# Mutating a minibinder against UCP020217

The target, UCP020217 from Desulfonema limicola: MYREKKGNILGRHRNLAWKLAEEAAGLLKKLFCAQKVVVFGSLTSETNFTEWSDIDLAAWGLPLCDYYKAVAAVTGLSPDFEINLVVPGMCSESLLKKIMTQGIAI

The starting binder, 89 residues long: MLEEFERELRELAEVDDDEPSLRAAMEAAQAAERAILRRVRRERRRARRRGEPDPFPDYNPAAFADAWARFMIHLDERARRRGYFIIVQ

Folding the sequences together gives this model.
Amino acid sequence: MYREKKGNILGRHRNLAWKLAEEAAGLLKKLFCAQKVVVFGSLTSETNFTEWSDIDLAAWGLPLCDYYKAVAAVTGLSPDFEINLVVPGMCSESLLKKIMTQGIAI
Amino acid sequence: MLEEFERELRELAEVDDDEPSLRAAMEAAQAAERAILRRVRRERRRARRRGEPDPFPDYNPAAFADAWARFMIHLDERARRRGYFIIVQ
């Protein structure tokens, strides 16, 4: 009983995170010229997303002059989740590989 | 809590315009903003577990993000005048 209730709470938390990721991606596309937004990291796994997990997004086509404004806009959407925004052209090769292999386009 | 964060940002802005100094200040500002968010989440979780009220009822993440973004943009503009591009992710 306790494990089922805890599992439902984490499942709802993960569903809220996905909804927020979709909202953030829409904002990035509409207001910041993003052409493609990908969710990566633990949110892409049914078993690895916890109460403390971040939402990891990668965005292509985002003008670098708007990067900090874009981060502020998505960070301000919710107090409940930390959102990490990665620009693939400015990240490490290993992080880019993770994004390209795990990523789910939204 | 926001007023203290804004004061810290003003102090961090008092650096030379060389790339290492600007980058260090921008990294410190990002670390400070992240530390605030993580503290708020941790203490809210602790209070919820104990049946206690929200310890940070006035916390507004958009206000902190705006202060942070204005600081980052300001230092980025100083960097660009010297021919540097600084992205802190």

The site centres on a target helix carrying Y67, Y68, V71, A72 and T75. On one side lie target P79, E82 and the E51–W52 loop, and on the other V87 and M90. The binder's third helix rests against the target helix, its second helix presents arginines to the glutamates, and its C-terminal tail reaches toward M90.

All structures and binding outcomes here are computed predictions, and none has been measured. Each candidate is compared with the parent sequence, the best design so far, and replaces it only by ranking higher.

## L37D

L37D is predicted to destabilize the complex severely. In the parent sequence, this leucine on the binder's second helix lies against target E82. With aspartate, the model finds no reliable placement for the binder. The likely cost is twofold: a nonpolar surface is lost, and a negative charge arrives beside a glutamate.

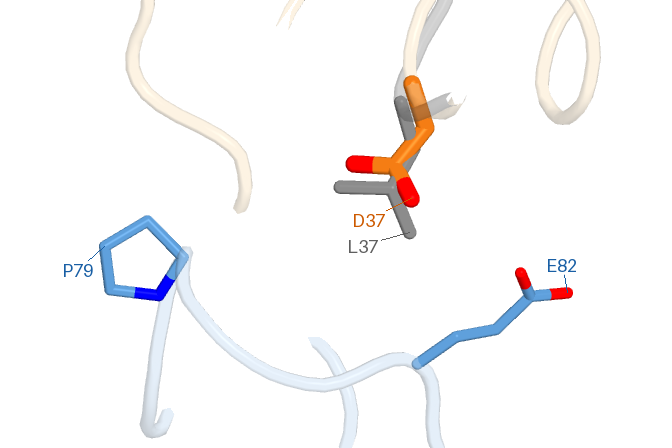
Binder L37D near target P79 and E82, with the old side chain in gray, the new one in orange and target residues in blue. Dashes in these pictures mark polar contacts in a single prediction; some don't hold up in repeat predictions, and the text doesn't count them.

## A69G + I87W

With A69G + I87W, the binder ranks far lower. Binder A69, in the third helix, only grazes target Y68 and A72, while I87 in the tail rests on target Y67 and M90. The candidate has no dependable docking arrangement. Glycine could loosen the helix and tryptophan could crowd the tail, but their effects cannot be separated.

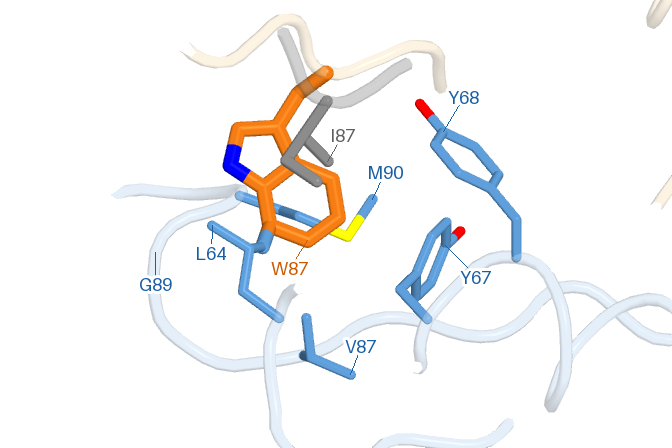
Binder I87W among target L64, Y67, Y68 and M90.

## R44Y + A69W

The R44Y + A69W candidate is much less likely to bind, by the model. Both original side chains make only marginal contact, binder R44 with target P79 and binder A69 with the target helix, yet their replacement leaves the binding mode uncertain. A light contact need not mean spare room, and tryptophan may not fit between the helices, although R44Y could also contribute.

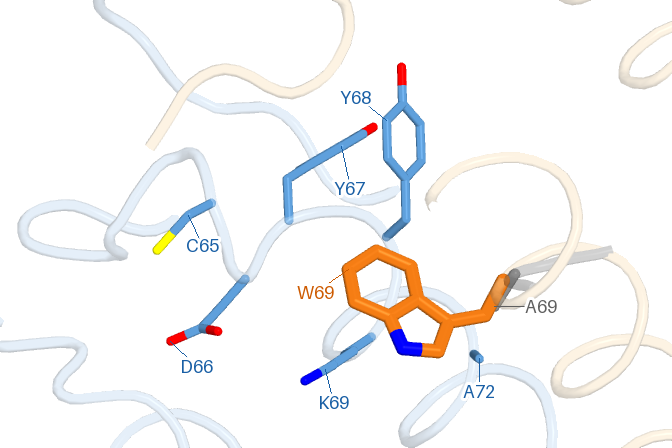
Binder A69W beside target Y67, Y68, K69 and A72.

## D58G

D58G leaves the ranking about where it was, so the parent sequence stays. This binder loop position makes no persistent contact with the target as either aspartate or glycine, which probably explains the indifference.

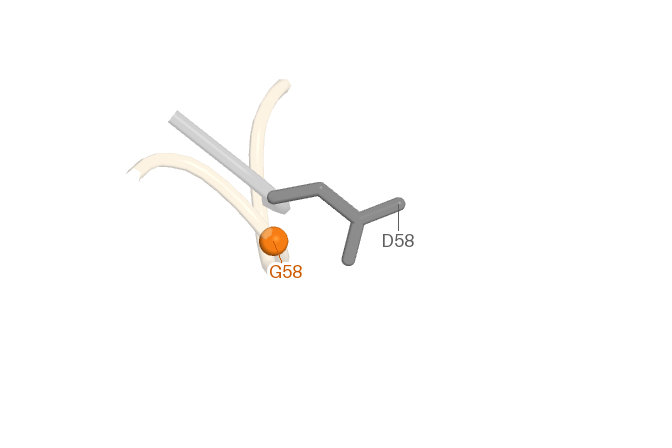
Binder D58G, with no target residue near enough to draw.

## W68I + Q89Y

Together, W68I + Q89Y rank lower. Binder W68 normally lays its broad ring from the third helix against target Y68 and V71, and the terminal Q89 hydrogen-bonds to the backbone of target V87 and M90. The candidate docks differently, with I68 just brushing target Y67 and M90, and Y89 against target L64. Both original interactions are gone, so either mutation could be responsible.

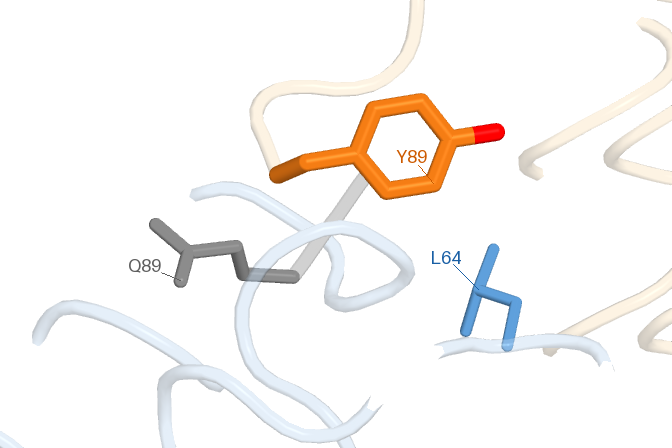
Binder Q89Y next to target L64.

## W68M

On its own, W68M is predicted to destabilize the complex greatly. The binder adopts another pose, in which the methionine has left target Y68 and V71 and only skims M90. Hydrophobicity alone seems insufficient here, since a flexible chain offers little of tryptophan's flat, rigid surface.

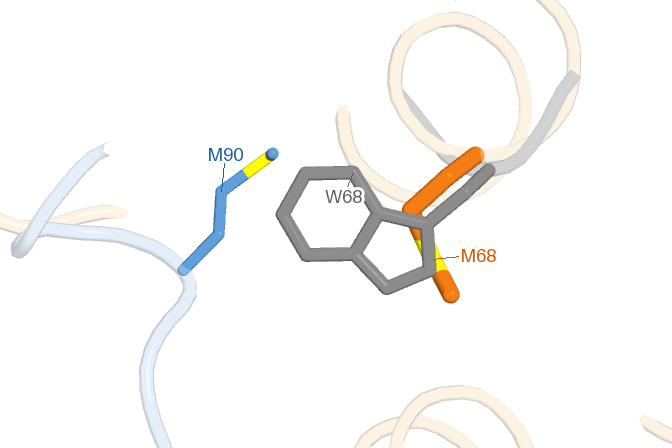
Binder W68M near target M90.

## A69L + I86M

A69L + I86M falls far down the ranking. Leucine adds bulk where binder A69 sits close to target Y68 and A72, and methionine replaces a tail residue whose hydrogen bond to target Y68 involves the backbone. No convincing pose emerges. A side-chain swap need not break a backbone bond, which casts suspicion on position 69, but the pair does not prove it.

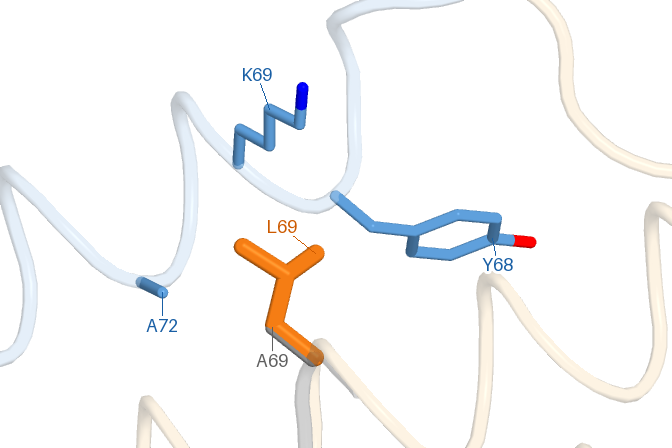
Binder A69L facing target Y68, K69 and A72.

## M72I

The model makes binding much less likely with M72I. Binder M72, one helical turn beyond W68, also leans on target Y68, and with isoleucine the binder cannot be placed with confidence. Isoleucine branches next to the backbone and has a shorter reach, so it may be unable to follow the tyrosine ring as methionine does.

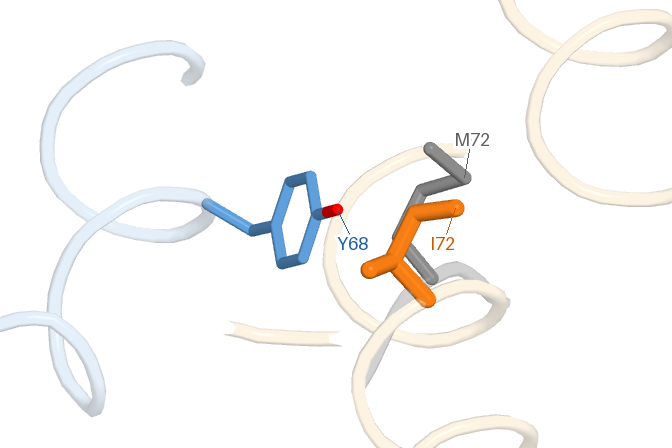
Binder M72I beside target Y68.

## A62K

For A62K, predicted stability is essentially unchanged, and the mutation is not kept. Alanine and lysine at this spot early in the binder's third helix both make only glancing contact with target G76. The position appears to lie at the rim, where a long charged side chain can extend into solvent.

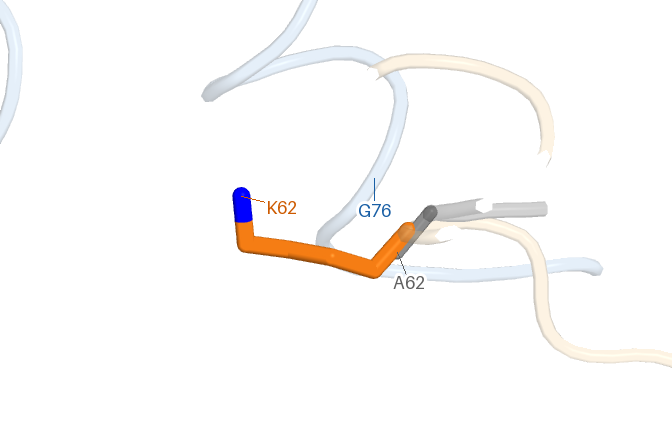
Binder A62K near target G76.

## R41G + Q89I

R41G + Q89I ranks far below the parent sequence. Binder R41, on the second helix, forms a salt bridge with target E82 and a hydrogen bond to the backbone of target E51. In the candidate's altered pose, G41 has only faint contact with target D54 and E82, and I89 has none that lasts. Neither new side chain can hydrogen-bond, so polar anchoring is plausibly lost at both ends of the site.

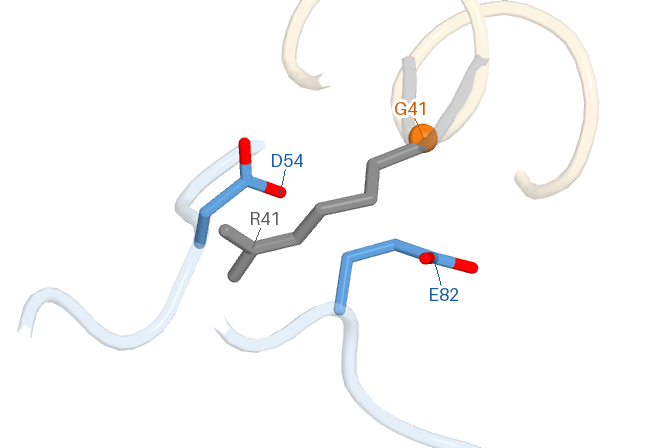
Binder R41G with target D54 and E82.

## W68V

A large predicted destabilization follows W68V. The binder docks in another way, and the valine finds no stable partner on the target. It is probably far too short to fill the space that tryptophan occupies against target Y68 and V71.

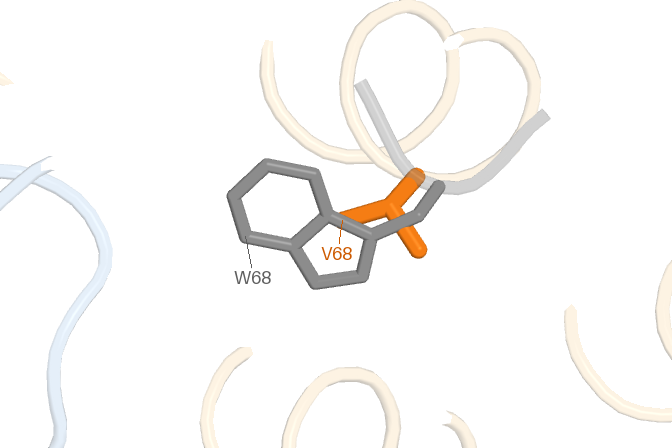
Binder W68V, with no target residue within drawing range.

## W68L

The W68L candidate also ranks far lower. The packing against target Y68 and V71 gives way to a complex with no well-defined arrangement. Leucine suits a helix and is strongly hydrophobic, so the missing ingredient is more likely the size and shape of the indole ring.

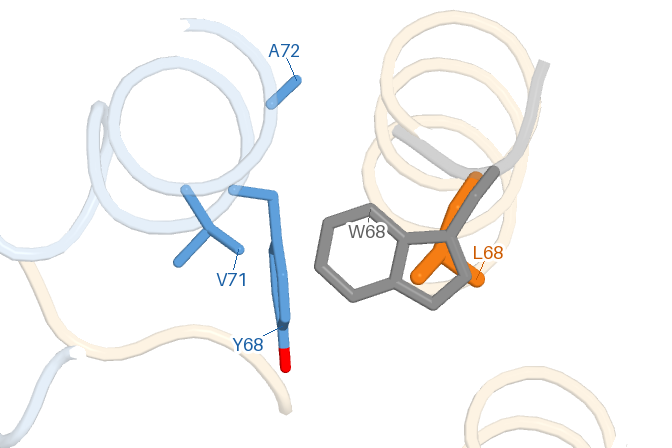
Binder W68L facing target Y68, V71 and A72.

## R38Y + W68F

By the model, R38Y + W68F makes binding less likely. Binder R38, on the second helix, gives up its salt bridge to target E82, and the tyrosine only brushes target D54. Binder F68, though aromatic, keeps no consistent contact.

The surroundings adjust too. Binder R34 loses its own bridge to target E82, binder E33 comes near that like charge, and binder R41 pairs with target D54. Target A72 now meets binder A69 in place of A65. The drop cannot be assigned to either mutation alone.

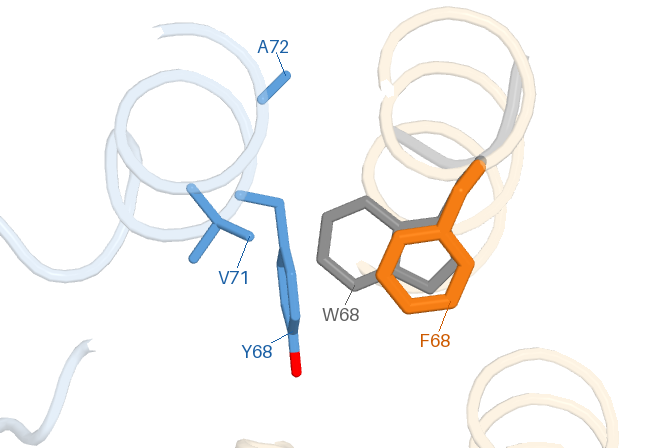
Binder W68F facing target Y68, V71 and A72.

## M26G + R41G

M26G + R41G is predicted to leave the complex much less stable. Both glycines fall in the binder's second helix, and neither holds on to the target: M26 had covered target Y68, and R41 had bonded to target E51 and E82. Binder I87 picks up contact with target Y68, evidently without compensating. Lost contacts and a more flexible helix could both play a part.

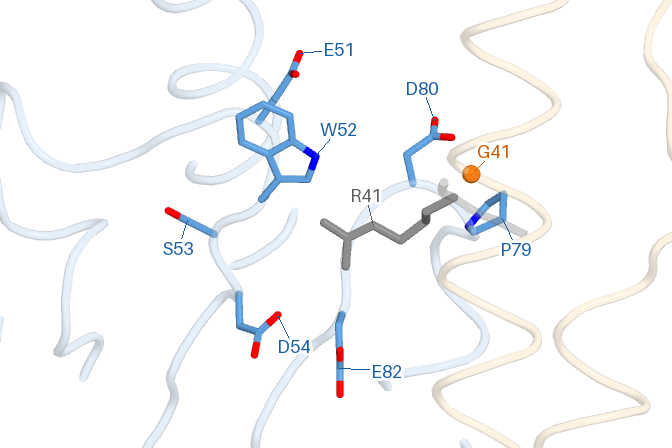
Binder R41G near target E51, W52, D80 and E82.

## A69I

A69I alone sends the binder far lower in the ranking. Where alanine lightly meets target Y68 and A72, isoleucine ends up against target Y67 and M90 in a different pose. This isolates position 69 and suggests that the original arrangement has too little room for a bulky residue, consistent with the tryptophan and leucine candidates. The glycine candidate needs another explanation, perhaps helix flexibility or its accompanying I87W.

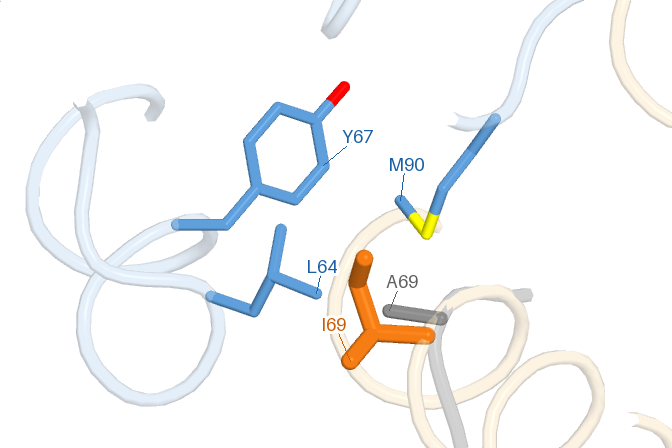
Binder A69I with target L64, Y67 and M90.

## I87L

I87L is predicted to stabilize the complex greatly, and it becomes the new parent sequence. The leucine in the binder's tail keeps the same partners, target Y67 and M90. The visible changes are elsewhere: binder A69 and I73 now sit against target Y68, while the backbone hydrogen bond between binder I86 and that tyrosine disappears. Moving the side-chain branch one carbon outward may let the tail settle so that the third helix closes more snugly on the target.

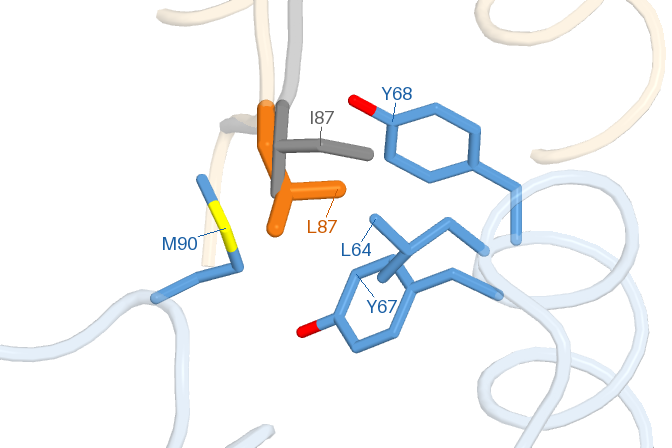
Binder I87L among target L64, Y67, Y68 and M90.

## P61V + V88I

Added to the I87L parent sequence, P61V + V88I ranks higher, and both mutations are carried forward. At the start of the binder's third helix, proline touches target S78 and P79, whereas valine keeps P79 and reaches T75 and G76. In the tail, I88 retains the backbone hydrogen bond to target Y68.

Binder R42 loses contact with target W52, and binder Y59 with target P79. A better nonpolar fit of valine against the end of the target helix could outweigh those losses, but neither mutation is tested alone.

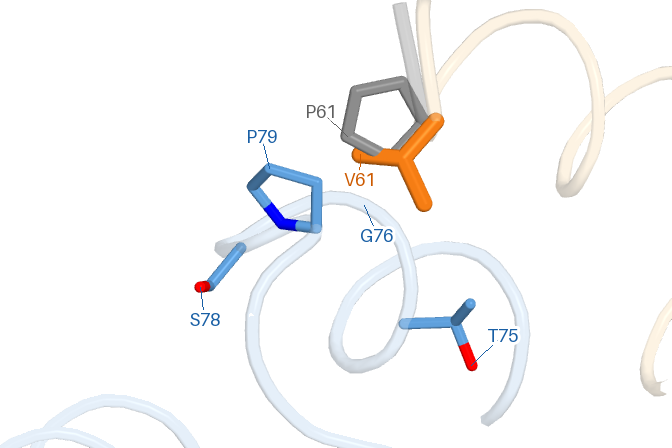
Binder P61V beside target T75, G76, S78 and P79.

## A65R

With A65R, the binder is far less likely to bind, by the model. Binder A65 fits against target A72 and T75 from the third helix. Arginine keeps T75, adds a salt bridge to target E82 and hydrogen-bonds to the backbone of target I83, but the pose shifts.

Binder R34 loses its bridge to target E82, binder L37 leaves target P79 and E82, and binder E33 approaches the glutamate's like charge. New bonds from binder R41 to target W52 and D54 do not make up the difference. The long side chain seems to win its interactions by displacing a better-fitting arrangement.

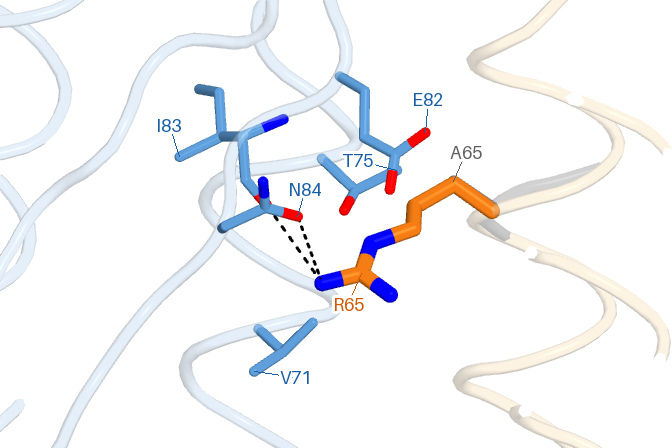
Binder A65R with target V71, T75, E82 and I83.

## R38N

R38N ranks far lower than the parent sequence. The salt bridge from binder R38 to target E82 vanishes, the asparagine forms no lasting contact, and the binder docks differently. Asparagine is polar but short and neutral, so this position probably needs arginine's reach, its charge or both.

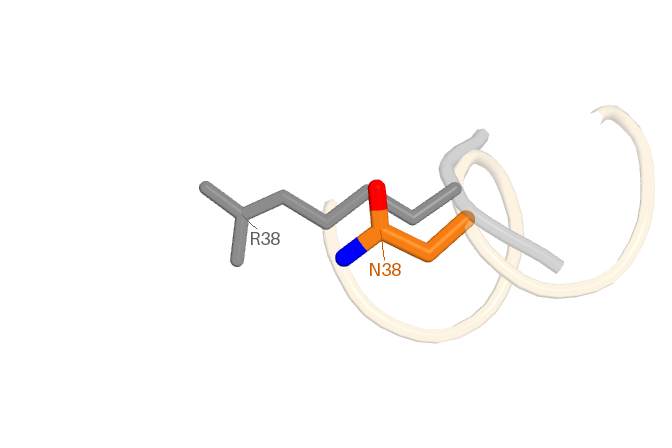
Binder R38N, with no target residue close enough to show.

## The design with I87L + P61V + V88I

The best design carries these three mutations. It ranks far above the starting binder, and its interface is predicted with confidence.

Its sequence: MLEEFERELRELAEVDDDEPSLRAAMEAAQAAERAILRRVRRERRRARRRGEPDPFPDYNVAAFADAWARFMIHLDERARRRGYFILIQ

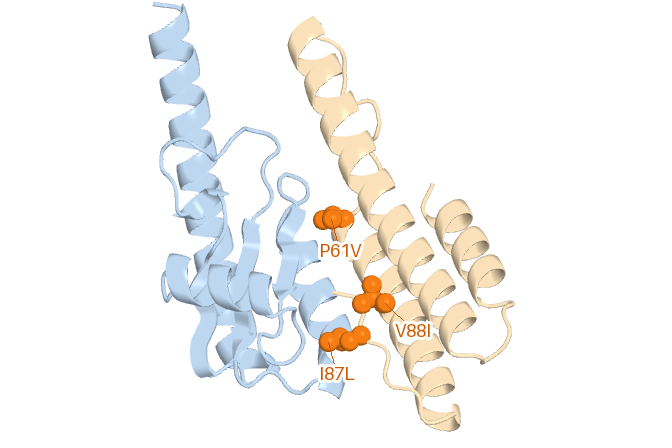
The whole final complex, with the target in pale blue, the binder in pale orange and side chains that differ from the start as orange spheres.

## What the target wants from a binder

The predictions favor a close nonpolar fit around target Y68, supplied by binder M26, W68, A69, M72 and I73. Position 68 does best with tryptophan, as every candidate that replaces it ranks lower, and position 72 prefers methionine to isoleucine. Alanine suits positions 65 and 69, where the helices approach closely.

Around target E82 and E51, the model favors long, positive side chains. Binder R34, R38, R41 and R45 fill this role, with the most direct evidence for R38, and L37 provides a nonpolar surface against target P79 and E82.

In the tail, leucine at binder position 87 is the favored partner for target Y67 and M90, while I88 and Q89 provide hydrogen bonds. V61 and I88 are supported only as a pair, and positions 58 and 62 tolerate the changes tried.

The predictions argue against a negative charge beside target E82, bulk at binder positions 65 and 69, and smaller replacements for W68 or the tested interface arginines, R38 and R41. An added salt bridge is unlikely to help if it shifts the binder away from its existing packing.